The target was a bacterial polymerase nucleotidyl transferase domain-containing protein.

Target sequence: MITTEKDTGLMKIPQGLTKAQFDDVATLLRSEAGHIGDDILVHGSRAKGNASAKSDIDFAIRVPHEKFDAMIKSRFGSPNPDSAKFRTMQHAVSTGKIQAGEAGLRAVRRELQKRLGMKADLSVIRTGGHFDQGPYIPIP

Starting minibinder sequence: QEEEIEELLEEFFEIAQRAISGDDDEEFLEEFNRLLKRFAELVDEYDDEDYDAEELAEFFKDMIKYYRRRRRRR

In silico complex, binder last:
């Protein structure tokens, strides 16, 4: 099923990337993060088209609420309520974003940066959460 | 080594709370960057693969922005 809002975005390349670069990192993301989910997208300024040369590129794997909660449990466990880890977990739950390192994707995020020559963010985001905001460019 | 990193993270949370309350001046940013530099030095010194200074900086920037917007919209 194709939504009308996503039709134009499905043909777009994130601002500042070539098609070859985008295809390359999409293959990497499918291979290394596809086990988390298949709804992988670019968001932020390079999806909006208002990025500067210094802007990072924002990649996310978007997952349903149940999957997000399961990842919180598996990655954070039951941290001591007085710890920084607990506070980090609380804010991940509140914002609906698990960063690359907490999701086991730090090496993938660093490889994205290497291949693209720009700062890259990679995260798991909760459908309907704060970071689930358009416009998006889905990876191929 | 865990204790030092935990203490530094607590300092990050403390200054983030001040920034959420609207303290957004140059002195806040200088304090944040100083803590980030020290964090990066500790991670490098301990060769600790569990942490990344770039990701930490992004975490706190996102958190501050998120809570500021929610406060303003209430």
């Amino acid at each position: 099923m194709i939504t009308t809002e996503k039709d134009t975005g499905l043909m777009k390349i994130p601002q500042g990337l070539t098609k070859a670069q985008f295809d390359d990192v999409a293959t990497l993301l499918r291979s290394e993060a596809g086990h988390i989910g298949d709804d992988i997208l670019v968001h932020g300024s390079r999806a909006k088209g208002n990025a500067s040369a210094k802007s990072d590129i924002d990649f996310a794997i978007r997952v349903p609420h149940e999957k997000f909660d399961a990842m919180i449990k598996s990655r954070f466990g039951s941290p001591n309520p007085d710890s920084a880890k607990f506070r980090t977990m609380q804010h991940a739950v509140s914002t609906g974003k698990i960063q690359a390192g907490e999701a086991g994707l730090r090496a993938v995020r660093r490889e994205l940066q290497k291949r693209l020559g720009m700062k890259a963010d990679l995260s798991v985001i909760r459908t309907g959460g704060h970071f689930d905001q358009g416009p998006y460019i889905p990876i191929p | 080594q865990e204790e030092e990193i935990e203490e530094l993270l607590e300092e990050f949370f403390e200054i983030a709370q001040r920034a959420i309350s609207g303290d957004d001046d140059e002195e806040f940013l200088e304090e944040f960057n100083r803590l980030l530099k020290r964090f990066a030095e500790l991670v490098d010194e301990y060769d600790d693969e569990d942490y990344d200074a770039e990701e930490l900086a992004e975490f706190f920037k996102d958190m501050i922005k998120y809570y500021r917007r929610r406060r303003r919209r209430r």

Every structure and effect on binding described here was a computational prediction, not a measurement.

## Variant 1: positions 6, 50 and 55

Where the binder was changed from E to I at position 6, D to M at 50 and E to Q at 55, predicted affinity fell sharply below that of the reference, the best design so far and initially the starting one. No reliable binding mode emerged. Binder E6, in helix 1, had rested on target S83 and A84, and loop residue D50 had only grazed target R106. Binder E55, in helix 3, had formed salt bridges with target R106 and R109, which neutral Q could not replace.

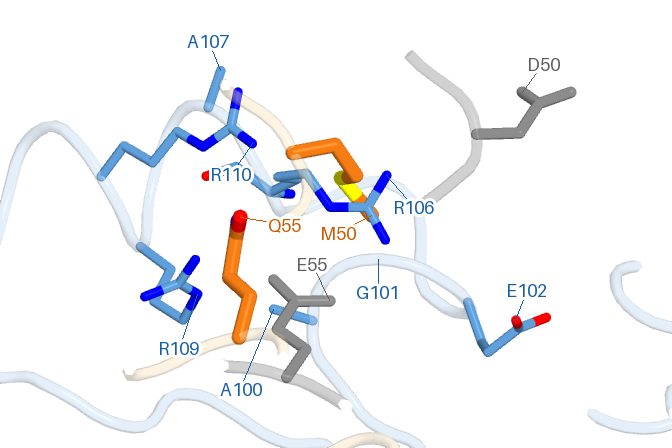
E to Q at 55 and D to M at 50 on the reference pose, with old side chains gray, new ones orange and target residues, including R106 and R109, blue. Only one of the repeated predictions is pictured each time, with dashes for its possible hydrogen bonds; some don't hold up in repeat predictions, and the text doesn't count them.

## Variant 2: position 55

Changing E to I at position 55 was predicted to leave the binder far less able to bind. Besides pairing with the arginines, binder E55 had hydrogen-bonded to the backbone of target G101. Isoleucine could do neither, which probably explained why the complex could no longer be modelled with confidence.

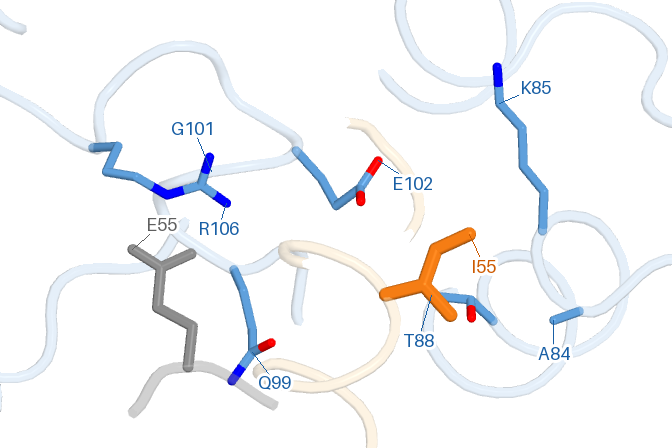
E to I at 55 on the reference pose, near target Q99, G101 and R106.

## Variant 3: position 59

With F to Y at position 59, predicted recognition of the target was poorer than in the reference. Binder F59, in helix 3, had packed against target T88, H91 and Q99, whereas tyrosine retained only T88 and H91. The added hydroxyl found no hydrogen-bond partner, suggesting that the site disfavored its bulk or polarity.

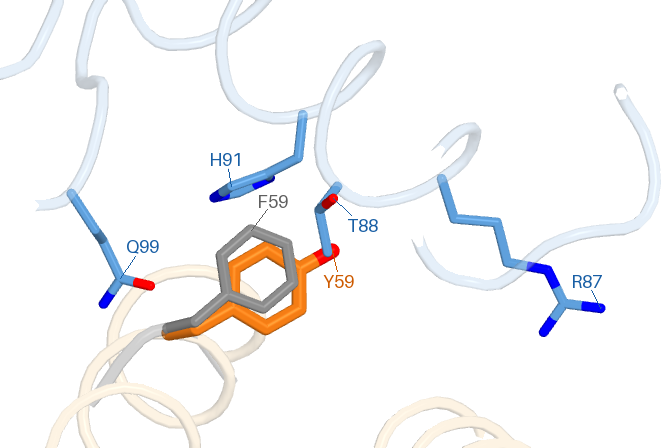
F to Y at 59, with target T88, H91 and Q99.

## Variant 4: positions 55 and 66

When E to D at position 55 and Y to S at 66 were introduced, computed affinity dropped steeply, and the binder's placement became uncertain. Aspartate preserved the charge but shortened the reach toward the target arginines. Serine removed the ring that had lain against target S94, T95 and H130. Either loss could have been responsible.

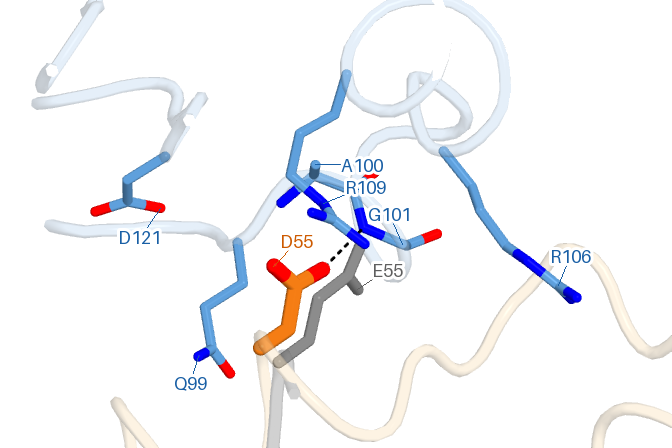
E to D at 55, with target G101, R106 and R109.

## Variant 5: positions 6, 10 and 62

Where E to D at position 6, E to G at 10 and D to E at 62 were combined, predicted affinity declined greatly, leaving no dependable pose. The changes at binder positions 6 and 62 conserved charge. Glycine, however, removed the salt bridge from binder E10 to target R87 and may have destabilized helix 1, making it a plausible but unproven cause.

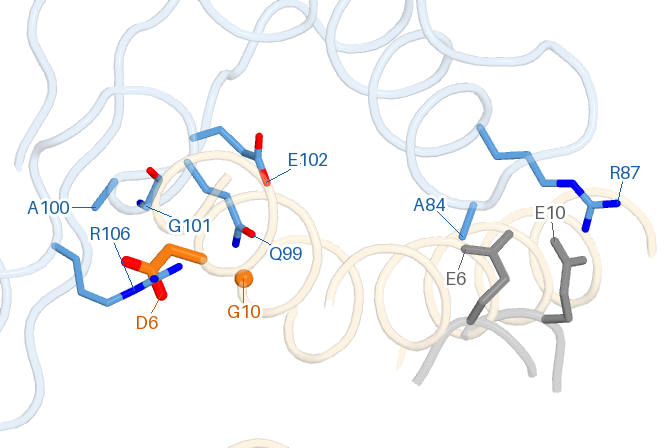
E to D at 6 and E to G at 10 on the reference pose, near target A84 and R87.

## Variant 6: positions 6 and 49

The variant with E to A at positions 6 and 49 was expected to bind far less well. It yielded no convincing complex. Alanine could not reproduce the side-chain hydrogen bond from binder E6 to the backbone of target A84. Binder E49 had engaged target R106 through its own backbone, so the contacts offered no direct reason for a cost there.

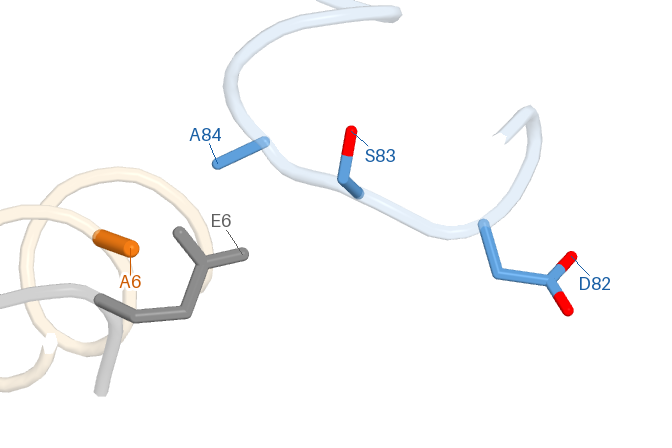
E to A at 6, with target D82, S83 and A84.

## Variant 7: position 62

With D to V at position 62, modelled recognition was much poorer than in the reference, and no pose was well supported. Binder D62, in helix 3, had paired with target K97 and packed against F131. Valine offered a nonpolar surface but no charge, implying that the salt bridge mattered.

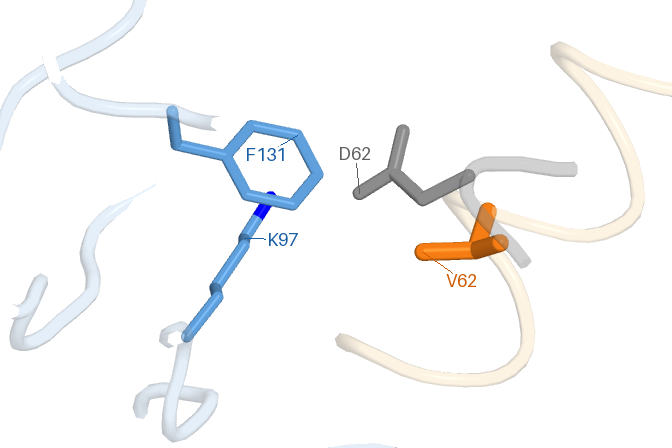
D to V at 62 on the reference pose, with target K97 and F131.

## Variant 8: position 13

When F to D at position 13 was introduced, predicted affinity fell markedly. The ring of binder F13, in helix 1, had covered target A84 and R87. Aspartate gave no credible pose despite the nearby positive charge, so this position appeared to need packing more than charge pairing.

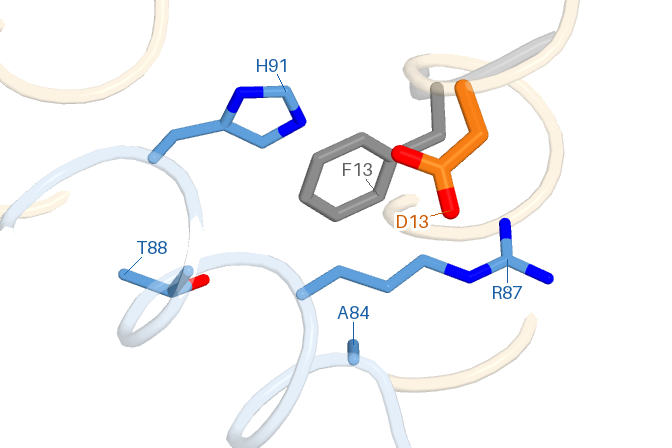
F to D at 13 on the reference pose, with target A84 and R87.

## Variant 9: positions 6, 10 and 50

Where E to F at position 6, E to Y at 10 and D to K at 50 were made, computed affinity was greatly reduced, with no trustworthy binding mode. Aromatic rings replaced the binder acids that had bonded to target A84 and R87, and lysine brought positive charge near target R106. All could have weakened the attraction to this basic surface.

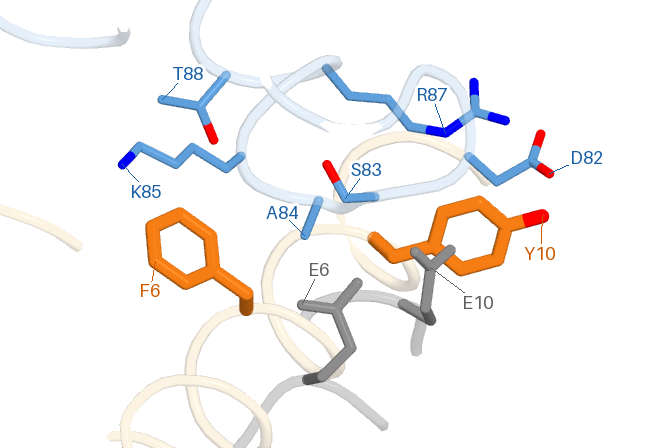
E to F at 6 and E to Y at 10, with target S83, A84 and R87.

## Variant 10: positions 48, 58 and 63

The variant with D to A at position 48, E to K at 58 and M to R at 63 was predicted to bind far better, and it became the reference. Binder E58, in helix 3, had faced the like charges of target D56, D58 and D121. Lysine instead formed salt bridges with target D56 and D58 and packed against D121, although it lay near target K97.

Binder R63 retained methionine's packing on target H91 and added a hydrogen bond to it, while approaching the positive target R87. Neither residue at binder position 48 made a persistent contact. Turning repulsion into attraction at 58 was the likeliest explanation, but that change was not tested alone.

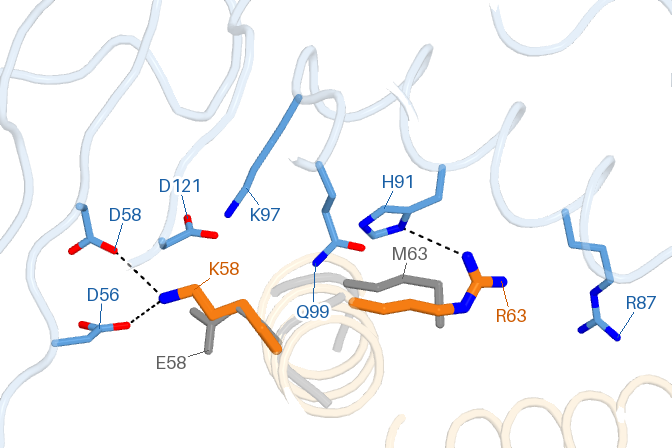
E to K at 58 and M to R at 63, with target D56, D58, H91 and D121.

## Variant 11: position 62

With D to E at position 62, predicted recognition improved over the reference, and the change was carried forward. Binder E62 kept the contacts with target K97 and F131, though it came near the acidic target D121. Elsewhere, binder E6 gained a hydrogen bond to the backbone of target K85, and binder D50 a salt bridge with target R75. Target R106 exchanged its bonds to binder E49, D50 and E55 for one to the backbone of binder A48.

The longer acid may have let the interface settle differently. The same change had appeared in variant 5, where the accompanying changes or the earlier background presumably masked its benefit.

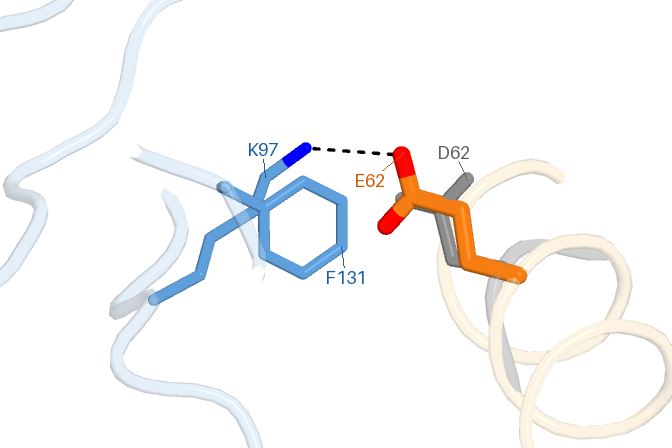
D to E at 62, with target K97 and F131.

## Variant 12: positions 9, 47 and 49

When L to V at position 9, D to T at 47 and E to N at 49 were introduced, expected affinity fell heavily, and the pose was unresolved. Binder L9 had touched target A84, while binder E49 made only marginal contact. The clearest chemical loss was the salt bridge from D47, in the binder's loop, to target R106, although its share of the effect was unknown.

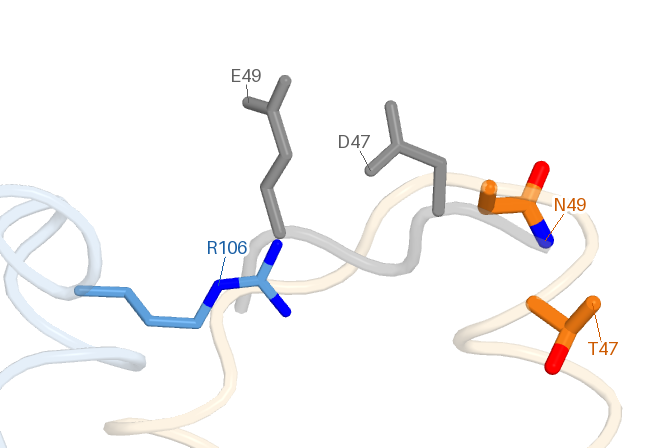
D to T at 47 and E to N at 49 on the reference pose, with target R106.

## Variant 13: positions 6, 52 and 62

Where E to N at position 6, D to N at 52 and E to M at 62 were combined, predicted affinity dropped far below the reference. No reliable complex was obtained. Each change neutralized a binder acid: E6 had bonded to the target backbone at A84 and K85, D52 to target R109 and R110, and E62 to target K97. The result agreed with variant 7 without isolating any position.

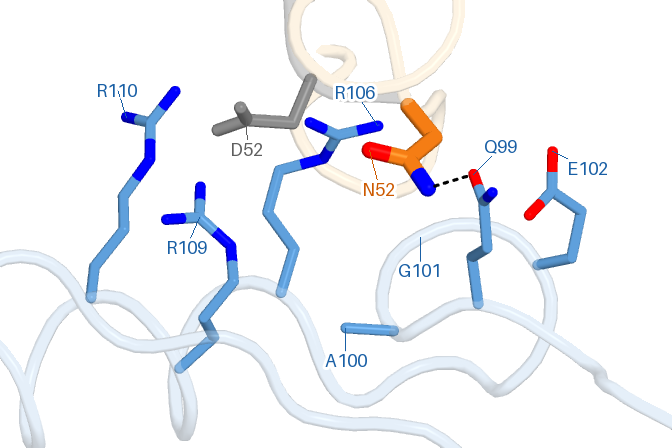
D to N at 52, with target R106, R109 and R110.

## Variant 14: positions 55 and 63

Changing E to V at position 55 and R to W at 63 was predicted to leave the binder much less able to bind, with no secure placement. Valine, like isoleucine earlier, could not bond to target G101 or R109 through its side chain, which may have been sufficient cause. Tryptophan also replaced a flexible partner of target H91 with a rigid, bulky one.

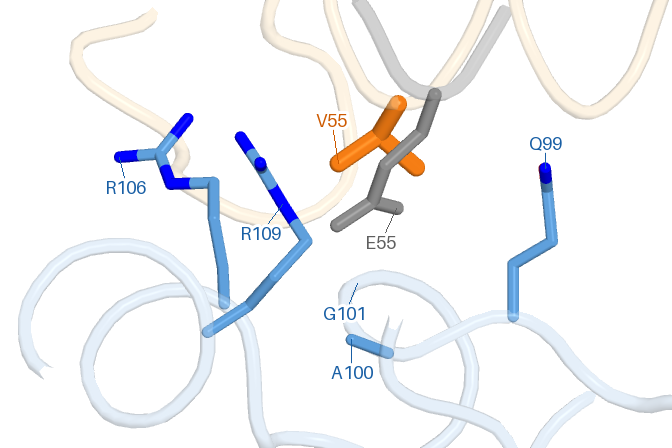
E to V at 55 on the reference pose, with target A100, G101 and R109.

## Variant 15: positions 51, 58 and 63

With Y to R at position 51, K to L at 58 and R to M at 63, computed recognition was far poorer than in the reference, and the pose was uncertain. Leucine removed the charge that by then paired with target D56, D58 and D121, and methionine gave up the hydrogen bond to target H91. Binder Y51 had bonded to target R106 through its backbone, so arginine there may have added repulsion.

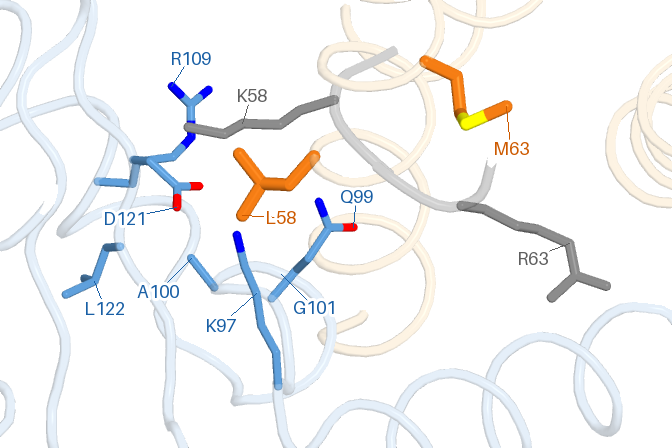
K to L at 58 and R to M at 63 on the reference pose, with target K97, Q99 and D121.

## Variant 16: positions 50 and 52

When D to W at position 50 and D to E at 52 were put into the binder's loop, predicted affinity fell sharply, and no well-supported complex remained. Tryptophan could not maintain the salt bridge to target R75. Glutamate kept the charge facing target R109 and R110, but its extra length may have disturbed the pairing.

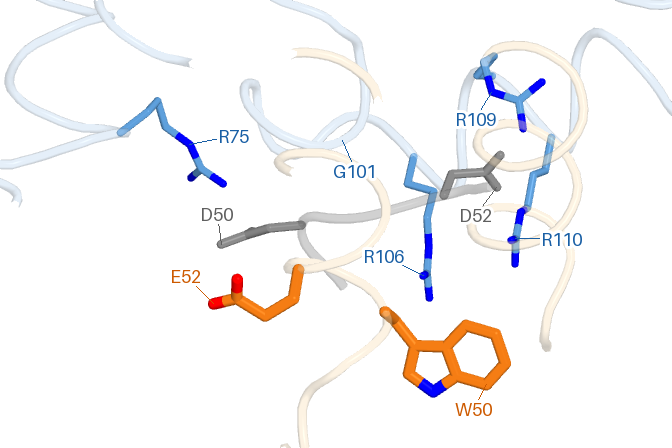
D to W at 50 and D to E at 52 on the reference pose, with target R75, R109 and R110.

## Variant 17: positions 59 and 74

Where F to M at position 59 and R to Q at 74 were made, predicted affinity climbed, and this variant became the reference. Binder M59 packed against target H91 and Q99 but no longer T88, and binder E55 lost its packing on target Q99. The binder's terminal residue 74 made no lasting contact in either form. The contacts therefore did not explain the gain, although a flexible side chain at 59 or a lower positive charge might have helped.

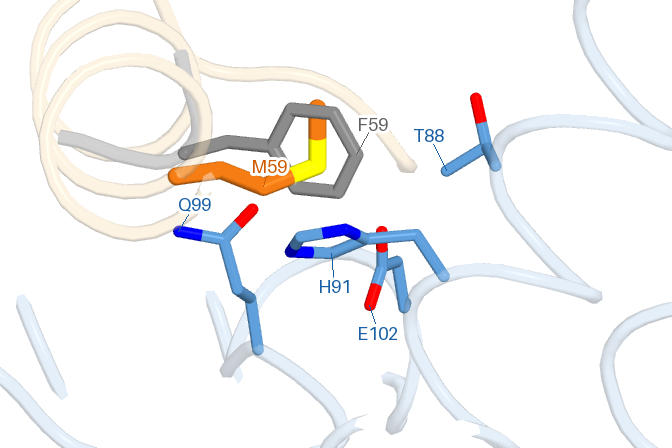
F to M at 59, with target T88, H91 and Q99.

## Variant 18: positions 6, 17 and 56

The variant with E to D at position 6, Q to D at 17 and L to T at 56 was predicted to bind better, and all these changes were kept. Binder D6 preserved glutamate's packing on target S83 and A84 and its hydrogen bonds to the backbone of A84 and K85. Binder D17, in helix 1, formed a salt bridge with target R87, where glutamine had made no stable contact. Binder position 56 still only brushed target Q99, and binder L9 lost contact with target A84. The new salt bridge was the most plausible contributor, though it was not isolated.

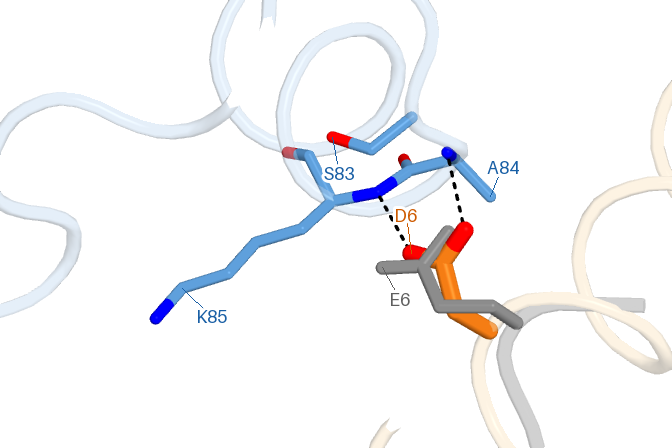
E to D at 6, with target S83, A84 and K85.

## What the predictions favored

The best design was variant 18, which accumulated the changes of variants 10, 11, 17 and 18. It had a confidently modelled interface and was predicted to bind far better than the starting design.

Final sequence: QEEEIDELLEEFFEIADRAISGDDDEEFLEEFNRLLKRFAELVDEYDAEDYDAEETAKMFKERIKYYRRRRRRQ

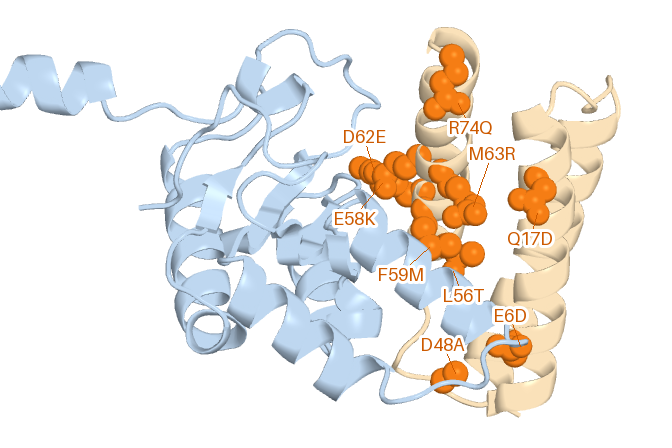
The final complex, with the target pale blue, the binder pale orange and side chains that differ from the start as orange spheres.

The predictions favored a binder that matched the target's charges locally. In helix 3, this meant E55 against target G101 and R109, and an acid at 62, preferably E, against target K97. Between them, binder K58 complemented the acidic cluster of target D56, D58 and D121. Binder M59 and R63 covered target H91, while binder Y66 packed against target T95 and H130.

In helix 1, the favored arrangement placed binder F13 on target A84 and R87, with an acid at 6 bonding to the target backbone and D17 pairing with target R87. In the loop, binder D47, D50 and D52 met target R106, R75 and the R109/R110 pair, respectively. Apart from positions 13, 55, 59 and 62, these preferences rested on contacts and combined changes.

Single changes argued against I at binder position 55, V at 62, D at 13 and Y at 59. More tentatively, the predictions favored avoiding an acid at 58 and any loss of the acids facing the target's arginines.